The binder covers a patch where a helix of the target meets two strands and a short, glycine-rich loop. The target is a putative Se/S carrier protein-like domain-containing protein from Anaerococcus, and the binder is an 81-residue minibinder. Every structure and effect described here comes from a computed prediction of the interface, not from measurement.

Target sequence: MKLVAGFDTTNDALLMENFCKNKKINGELIPVPEEFGAGCGLAFRFDDENFEKIKKILNDENISYKILKILDI

Starting design: MTPAEREAVRAILIGYMIKLDDEKDRLVKSGEDPQLIQEIRPVIAELGRIAAYDPTEARRQRFKAELRANYPGVYDVLFNN

Modelled complex:
């Protein structure tokens, strides 16, 4: 089970990747999962199991995403 | 190939995706060329797979050749604009 962010644009996906690198949050860009539907072709998979910590960090920093789901990937 | 070389190719592929995002958005807003919109979607999906799983120069060149052959309109957006 992994926390996965989806985005409206590829630029938003890149911003998430750069943010996570700067904050040393483990994760990587992946092809968008089918569950996410329309949007850009990239999603971001967080490799940290503490989902609530990740959600709080994203909220506190106002990082843009369209959807955030827990997926079995 | 080295991790740095793979990252450089990955950045190029993501750049293609950004260009196609922008063109798709423009076409949707203008109501132009719904065929091109429909062709862009699978190309963006394929680019996402290449960028994530096989960002090599050989794969990028194969993508370019296949795009020119199969989706010349999308090829033109990326390489002749």
């Amino acid at each position: 089970m992994k926390l996965v962010a989806g985005f409206d644009t590829t630029n938003d996906a890149l911003l998430m990747e750069n943010f996570c690198k700067n904050k040393k949050i483990n994760g990587e860009l992946i092809p968008v999962p089918e569950e996410f539907g329309a949007g850009c072709g990239l999603a971001f998979r967080f490799d940290d199991e503490n989902f609530e910590k990740i959600k709080k960090i994203l909220n506190d920093e106002n990082i843009s995403y369209k959807i955030l789901k827990i997926l079995d990937i | 190939m080295t991790p740095a070389e793979r990252e450089a190719v990955r950045a190029i592929l993501i750049g293609y995706m950004i260009k196609l995002d922008d063109e798709k958005d423009r076409l949707v807003k203008s109501g132009e060329d719904p065929q091109l919109i429909q062709e862009i979607r699978p190309v963006i999906a394929e680019l996402g797979r290449i960028a994530a799983y096989d960002p090599t120069e050989a794969r990028r060149q194969r993508f370019k050749a296949e795009l020119r052959a199969n989706y010349p309109g999308v090829y033109d957006v990326l390489f002749n604009n």

On the binder's first helix, Arg10 forms a salt bridge with target Glu17, and Asp21 hydrogen-bonds to target Thr10. Between them, Ile14, Met17 and Ile18 cover target Thr10, Asn11, Leu14, Gly41 and Leu42. On the second helix, Arg49, Ala52 and Tyr53 gather around target Pro31. Each mutant is made from and compared with the working design, meaning the best so far, and all mutations are in the binder.

Our model suggests that tyrosine in place of Asp21, with serine in place of Lys24, greatly hinders recognition of the target. Asp21 hydrogen-bonds to both the backbone and side chain of target Thr10, while Lys24 only grazes target Gly39. The mutant cannot be placed reliably, plausibly because a bulky ring cannot reproduce the carboxylate's bonds.

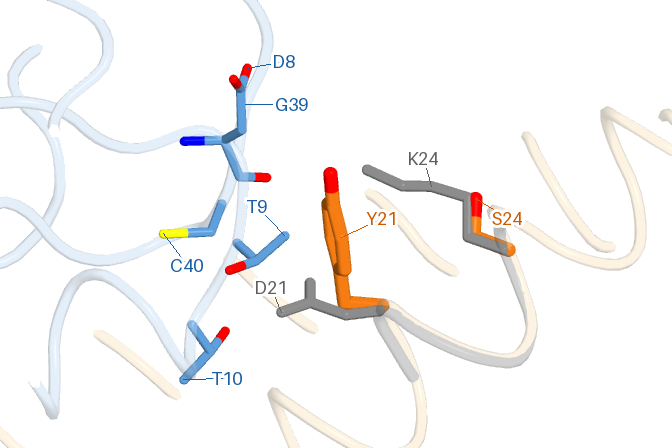
Tyrosine in place of Asp21 and serine in place of Lys24, overlaid on the earlier pose near target Thr10 and Gly39, with old side chains gray, new ones orange and target residues blue. The close-ups each come from a single predicted structure, whose polar contacts are dashed; only those that persist from model to model count as bonds in the text.

For the mutant with aspartate in place of Glu7 and tyrosine in place of Asp21, we'd expect binding to be much weaker than the working design's. Glu7 has no steady contact to lose, and again no dependable complex emerges. The tyrosine shared with the previous mutant is the likelier cause, though it is not tested alone.

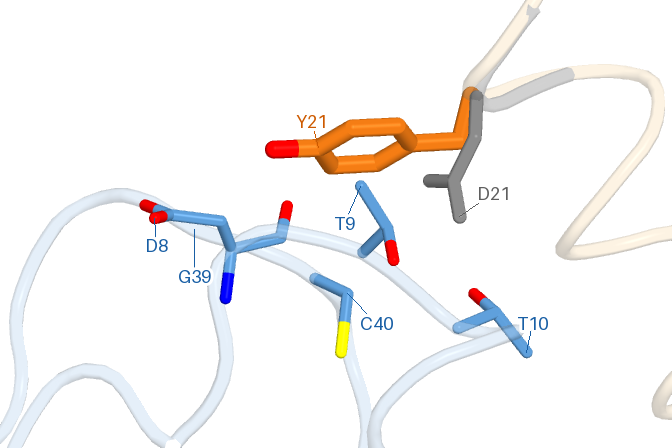
Tyrosine in place of Asp21, overlaid on the earlier pose beside target Thr9 and Thr10.

Arginine in place of Met17, with threonine in place of Ile44, is expected to weaken binding. Met17 rests against target Thr10, Gly41 and Leu42, and Ile44 brushes target Gly41. The mutant's placement is uncertain, but burying a charge where methionine fits would probably be costly.

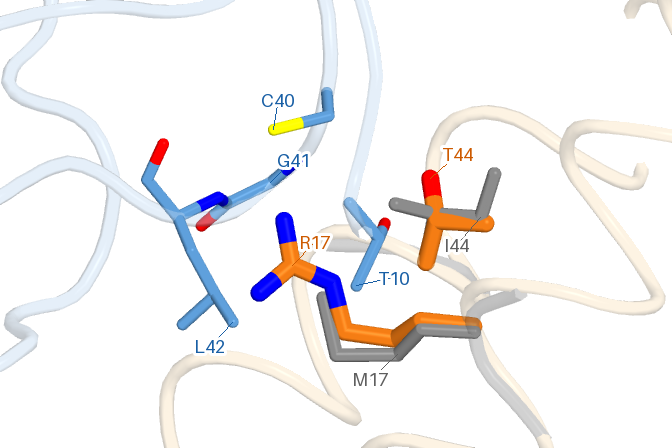
Arginine in place of Met17 and threonine in place of Ile44, overlaid on the earlier pose near target Gly41 and Leu42.

The mutant with serine in place of both Met17 and Ile18 behaves in the prediction as a severely compromised binder. The original pair covers target Thr10, Asn11, Gly41 and Leu42. Two small polar side chains would bury far less of that surface, which may explain why no clear binding mode remains.

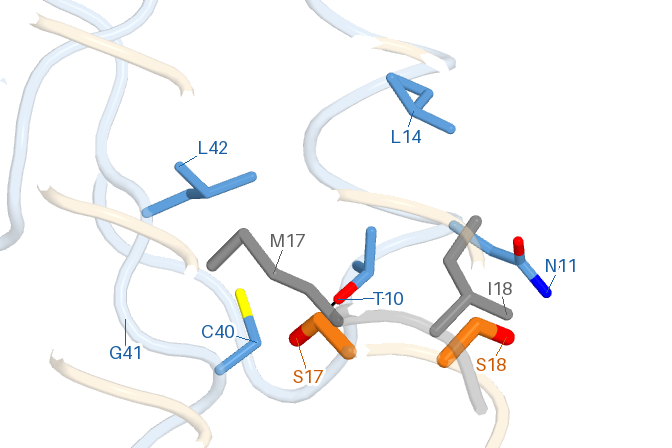
Serine in place of Met17 and Ile18, with target Thr10, Asn11, Gly41 and Leu42.

Our model suggests that valine in place of Ile14, with threonine in place of Asp21, strongly hinders recognition. Valine offers less side chain to target Leu14 and Leu42, and threonine lacks the carboxylate that holds target Thr10. With no trustworthy structure for the mutant, either loss could contribute.

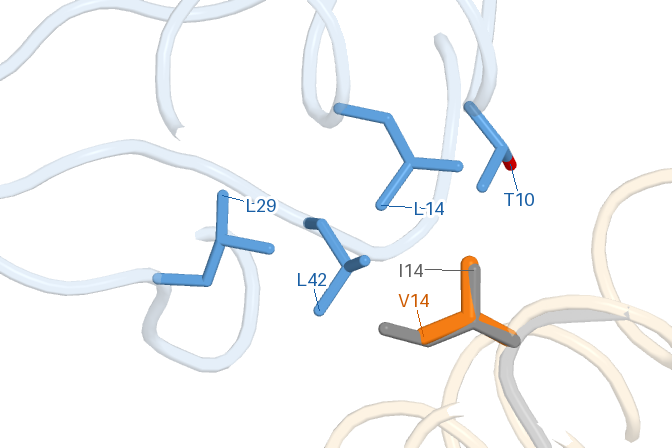
Valine in place of Ile14, overlaid on the earlier pose near target Leu14 and Leu42.

With proline in place of both Asp21 and Gly48, we'd expect binding to be far weaker than the working design's. Asp21 supplies the bonds to target Thr10, and Gly48 skims target Pro31, Gly41 and Leu42. Proline cannot donate a backbone hydrogen bond, so both helices may be distorted, and the binder finds no settled position.

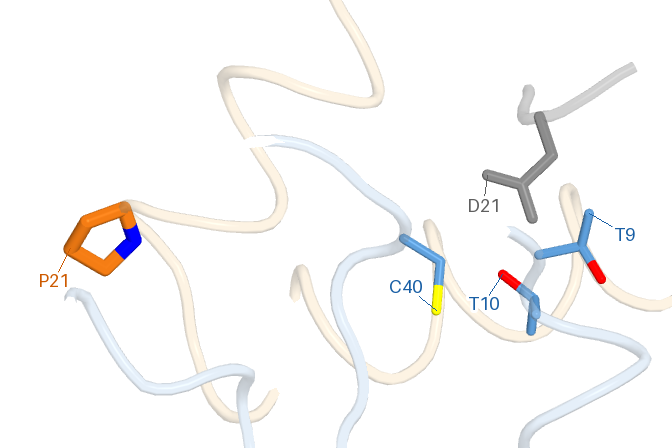
Proline in place of Asp21, overlaid on the earlier pose beside target Thr9, Thr10 and Cys40.

Glutamate in place of Ile14, with tryptophan in place of Gly48, is expected to weaken binding sharply. One mutation points a charge at target Leu14 and Leu42, and the other adds a large ring where the second helix passes close to the target. Both look unfavorable, although the modelled complex is too uncertain to show how.

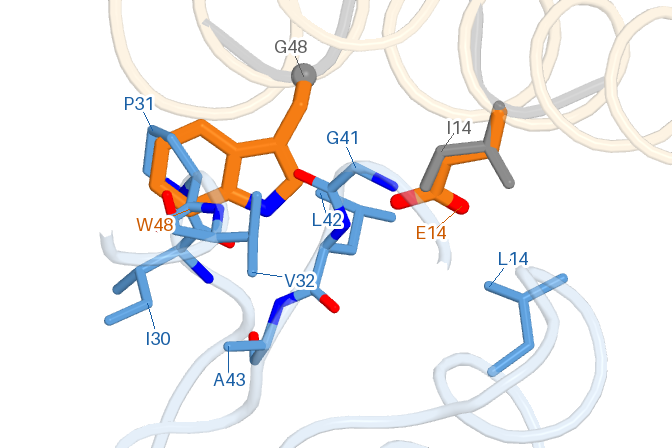
Glutamate in place of Ile14 and tryptophan in place of Gly48, overlaid on the earlier pose near target Leu14, Pro31 and Leu42.

The mutant with phenylalanine in place of Gly48 is modelled as a badly compromised binder. This mutation alone is enough to leave the binder without a reliable placement. Glycine makes only faint contact with target Pro31, Gly41 and Leu42, so its value probably lies in letting the helix approach where a ring would not fit.

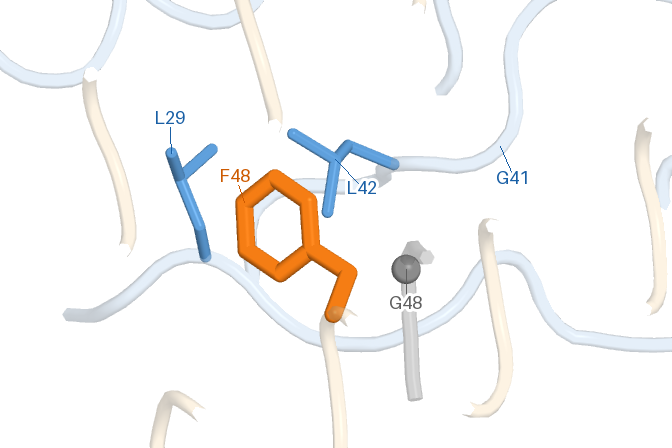
Phenylalanine in place of Gly48, overlaid on the earlier pose near target Leu29, Gly41 and Leu42.

Our model suggests that valine in place of Ala52 greatly enhances recognition of the target. Valine meets the same target residues as alanine, Ile30 and Pro31, and its two extra methyl groups probably fill this nonpolar spot more fully. Elsewhere, binder Lys24 gains a hydrogen bond to the backbone of target Gly39, while binder Ile14 loses its packing against target Leu42. This mutant becomes the working design.

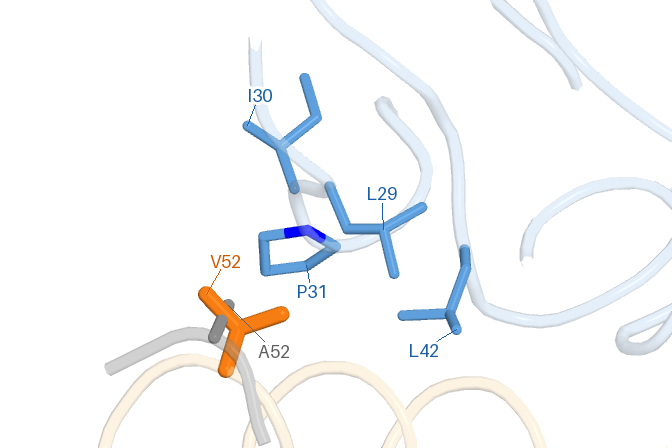
Valine in place of Ala52, with target Ile30 and Pro31.

For the mutant with aspartate in place of Arg49, we'd expect binding to be weaker than the working design's. Arginine lies against target Pro31, whereas aspartate hardly reaches it. The shorter, acidic side chain seems a poorer cover for the proline ring.

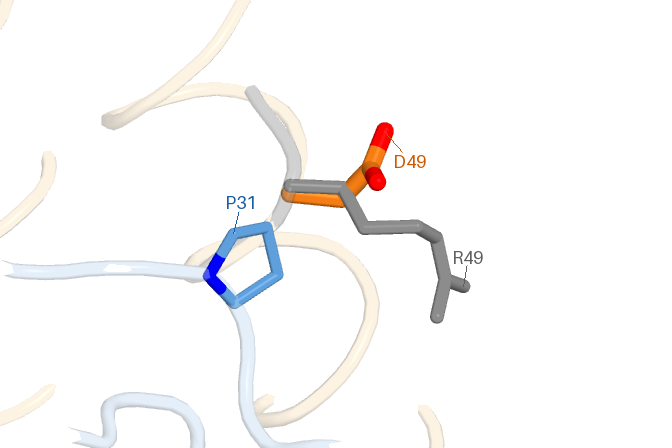
Aspartate in place of Arg49, beside target Pro31.

Asparagine in place of Met17, with isoleucine in place of Arg49, is expected to weaken binding greatly. The mutations affect both helices, at their contacts with target Thr10, Gly41 and Leu42 and with target Pro31, and no convincing complex results. This fits a preference for a nonpolar residue at binder position 17, without isolating it.

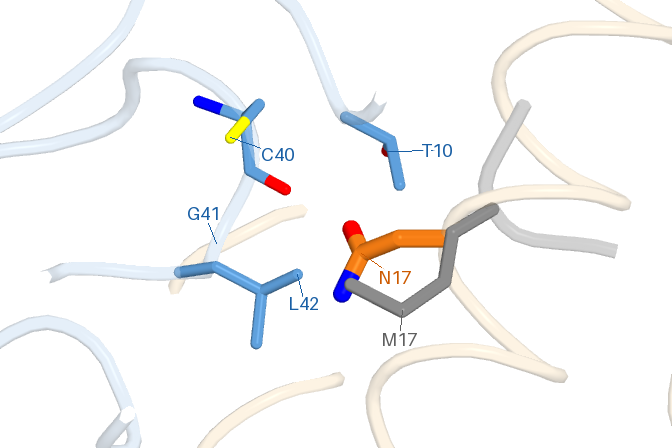
Asparagine in place of Met17, with target Thr10, Gly41 and Leu42.

The mutant with glutamine in place of Arg41 and asparagine in place of Ala45 behaves computationally as an improved binder. Where arginine only grazes target Ala38, glutamine sits against it and hydrogen-bonds to the backbone of target Gly39. Asparagine keeps alanine's light contact with target Gly41 and adds others with target Val32 and Cys40. A closer fit to this loop may explain the gain, and both mutations are carried forward.

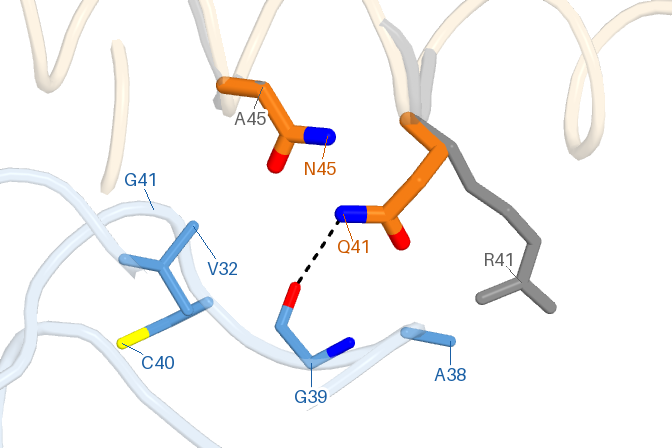
Glutamine in place of Arg41 and asparagine in place of Ala45, with target Val32 and Ala38 through Gly41.

Our model suggests that proline in place of Asp21, with serine in place of Asn45, severely hinders recognition. Neither new residue holds a steady contact, so the bonds to target Thr10 go, along with the packing Asp21 now makes against target Thr9. Binder Met17 also loses target Thr10, and binder Ile18 loses target Asn11, suggesting that the disturbance spreads along the first helix.

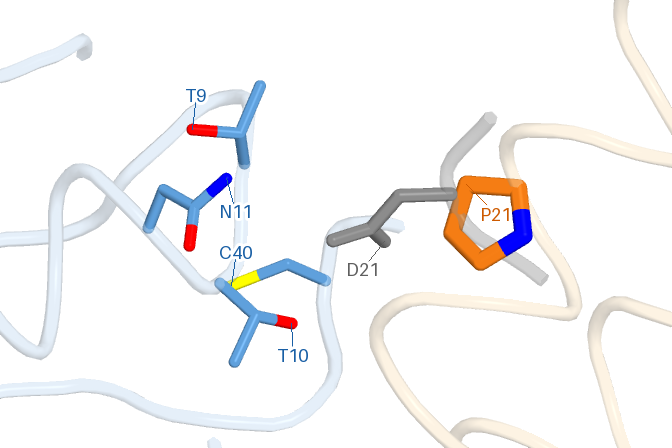
Proline in place of Asp21, with target Thr9, Thr10 and Asn11.

With asparagine in place of Asp21 and methionine in place of Arg49, we'd expect much weaker binding than the working design's. Methionine preserves the contact with target Pro31. Asparagine still bonds to target Thr10 but gives up that residue's backbone for the backbone of target Cys40, while binder Met17 and Ile18 lose target Thr10 and Asn11, respectively. Even a close relative of aspartate may therefore seat the helix differently.

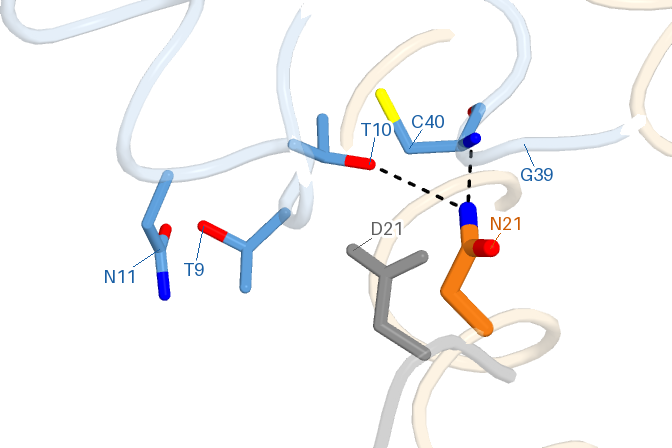
Asparagine in place of Asp21, with target Thr10 and Cys40.

Methionine in place of Arg10, with leucine in place of Asp21, is expected to weaken binding severely. These nonpolar side chains can form neither the salt bridge to target Glu17 nor the hydrogen bonds to target Thr10. Removing both polar anchors presumably explains why the binder's position becomes uncertain.

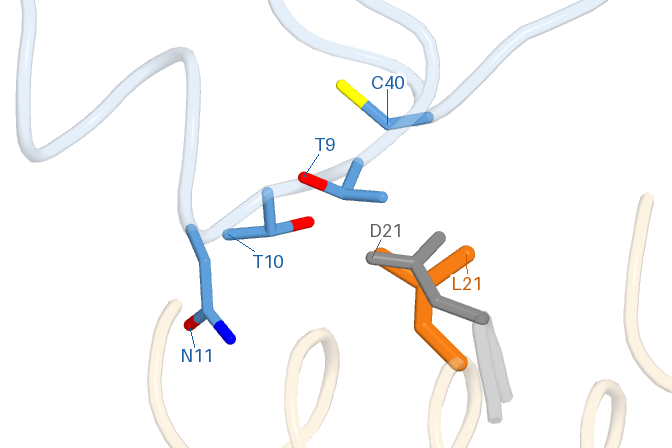
Leucine in place of Asp21, with target Thr9 and Thr10.

The mutant with serine in place of Met1 and valine in place of Ala51 is predicted to behave as an improved binder. Binder position 1 has no lasting contact before or after, while valine, unlike alanine, just reaches target Leu42. That added nonpolar contact may help, but is too light to explain the gain with certainty. Both mutations enter the working design.

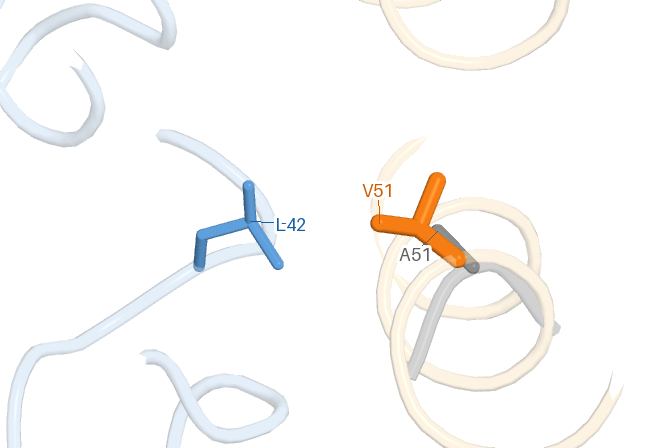
Valine in place of Ala51, beside target Leu42.

Our model suggests that leucine in place of Ile14, with phenylalanine in place of Arg49, does not appreciably affect recognition. Leucine meets target Leu14 as isoleucine does, while phenylalanine touches target Pro31 more lightly than arginine. Reduced contact with that proline may thus be only part of aspartate's earlier penalty, with charge also contributing. The working design is unchanged.

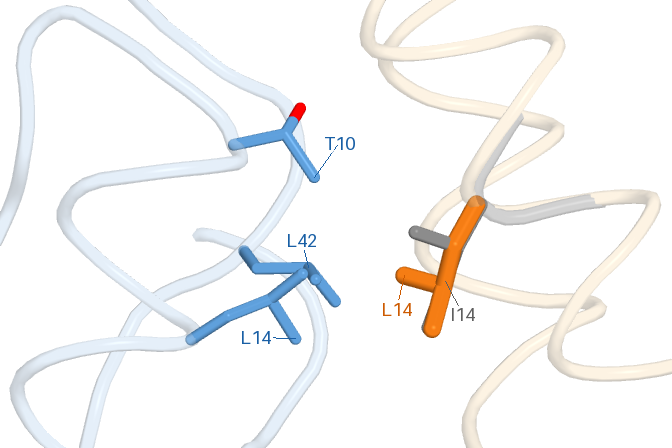
Leucine in place of Ile14, with target Thr10, Leu14 and Leu42.

For the mutant with histidine in place of Lys24, we'd expect binding on par with the working design's. Histidine loses the hydrogen bond to the backbone of target Gly39 and makes no stable contact of its own, so that bond appears to add little. Lysine stays.

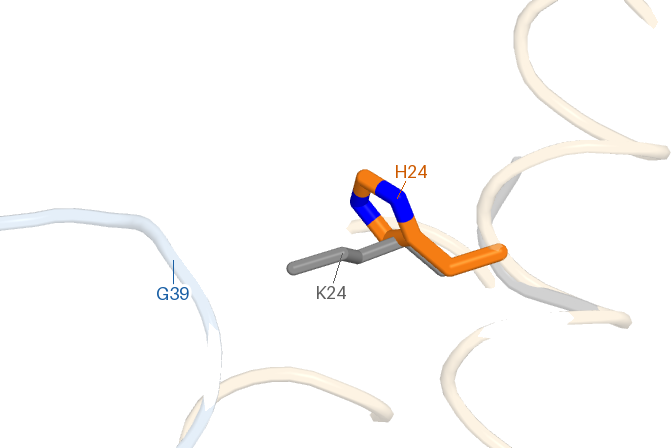
Histidine in place of Lys24, near target Gly39.

Leucine in place of Ile14, with glycine in place of Asn45, is expected to leave binding about as it is. Leucine again keeps the contact with target Leu14, and glycine drops asparagine's glancing contacts with target Val32 and Gly41. This hints that binder Gln41 matters more than Asn45 in their joint gain. Neither new mutation is kept.

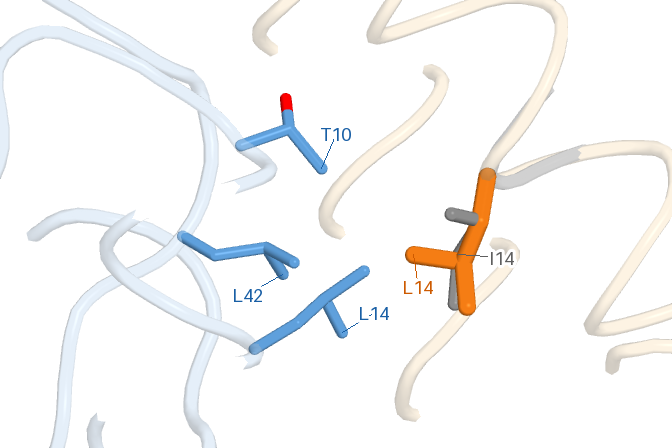
Leucine in place of Ile14, shown among target Thr10, Leu14 and Leu42.

The best design overall has serine in place of Met1, glutamine in place of Arg41, asparagine in place of Ala45, and valine in place of both Ala51 and Ala52. Its interface is modelled with confidence, and its predicted binding is far better than the starting design's.

Final design: STPAEREAVRAILIGYMIKLDDEKDRLVKSGEDPQLIQEIQPVINELGRIVVYDPTEARRQRFKAELRANYPGVYDVLFNN

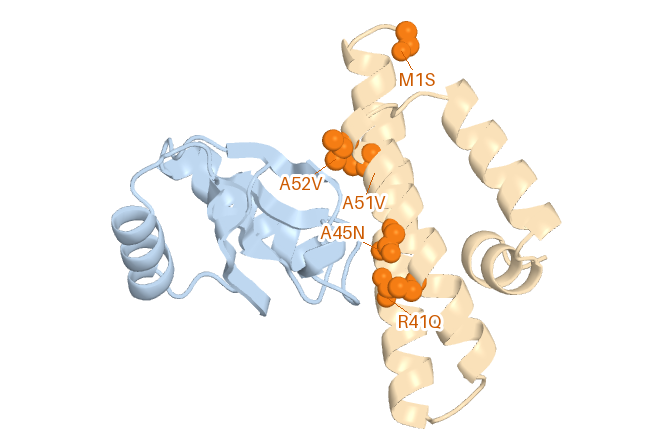
The final complex, with the target pale blue, the binder pale orange and side chains that differ from the start as orange spheres.

On the binder's first helix, the predictions favor nonpolar side chains between two polar anchors. Asp21 holds the backbone and side chain of target Thr10, and every mutant replacing it fares far worse, although each carries a second mutation. Arg10 pairs with target Glu17. Between them, Met17 and Ile18 cover the surface around target Thr10, and position 14 appears to accept isoleucine or leucine.

On the second helix, the clearest predicted gain comes from valine at position 52, against target Ile30 and Pro31, with binder Arg49 and Tyr53 alongside. The predictions also favor Gln41 reaching the backbone of target Gly39, and possibly Val51 near target Leu42, while binder Ile44 rests against target Cys40. Binder positions 24 and 45 seem more forgiving. The changes to avoid are a bulky ring in place of Gly48, aspartate at position 49 and, on the evidence of paired mutations, polar or charged residues at positions 14, 17 and 18, proline within either helix, and loss of the carboxylate at position 21.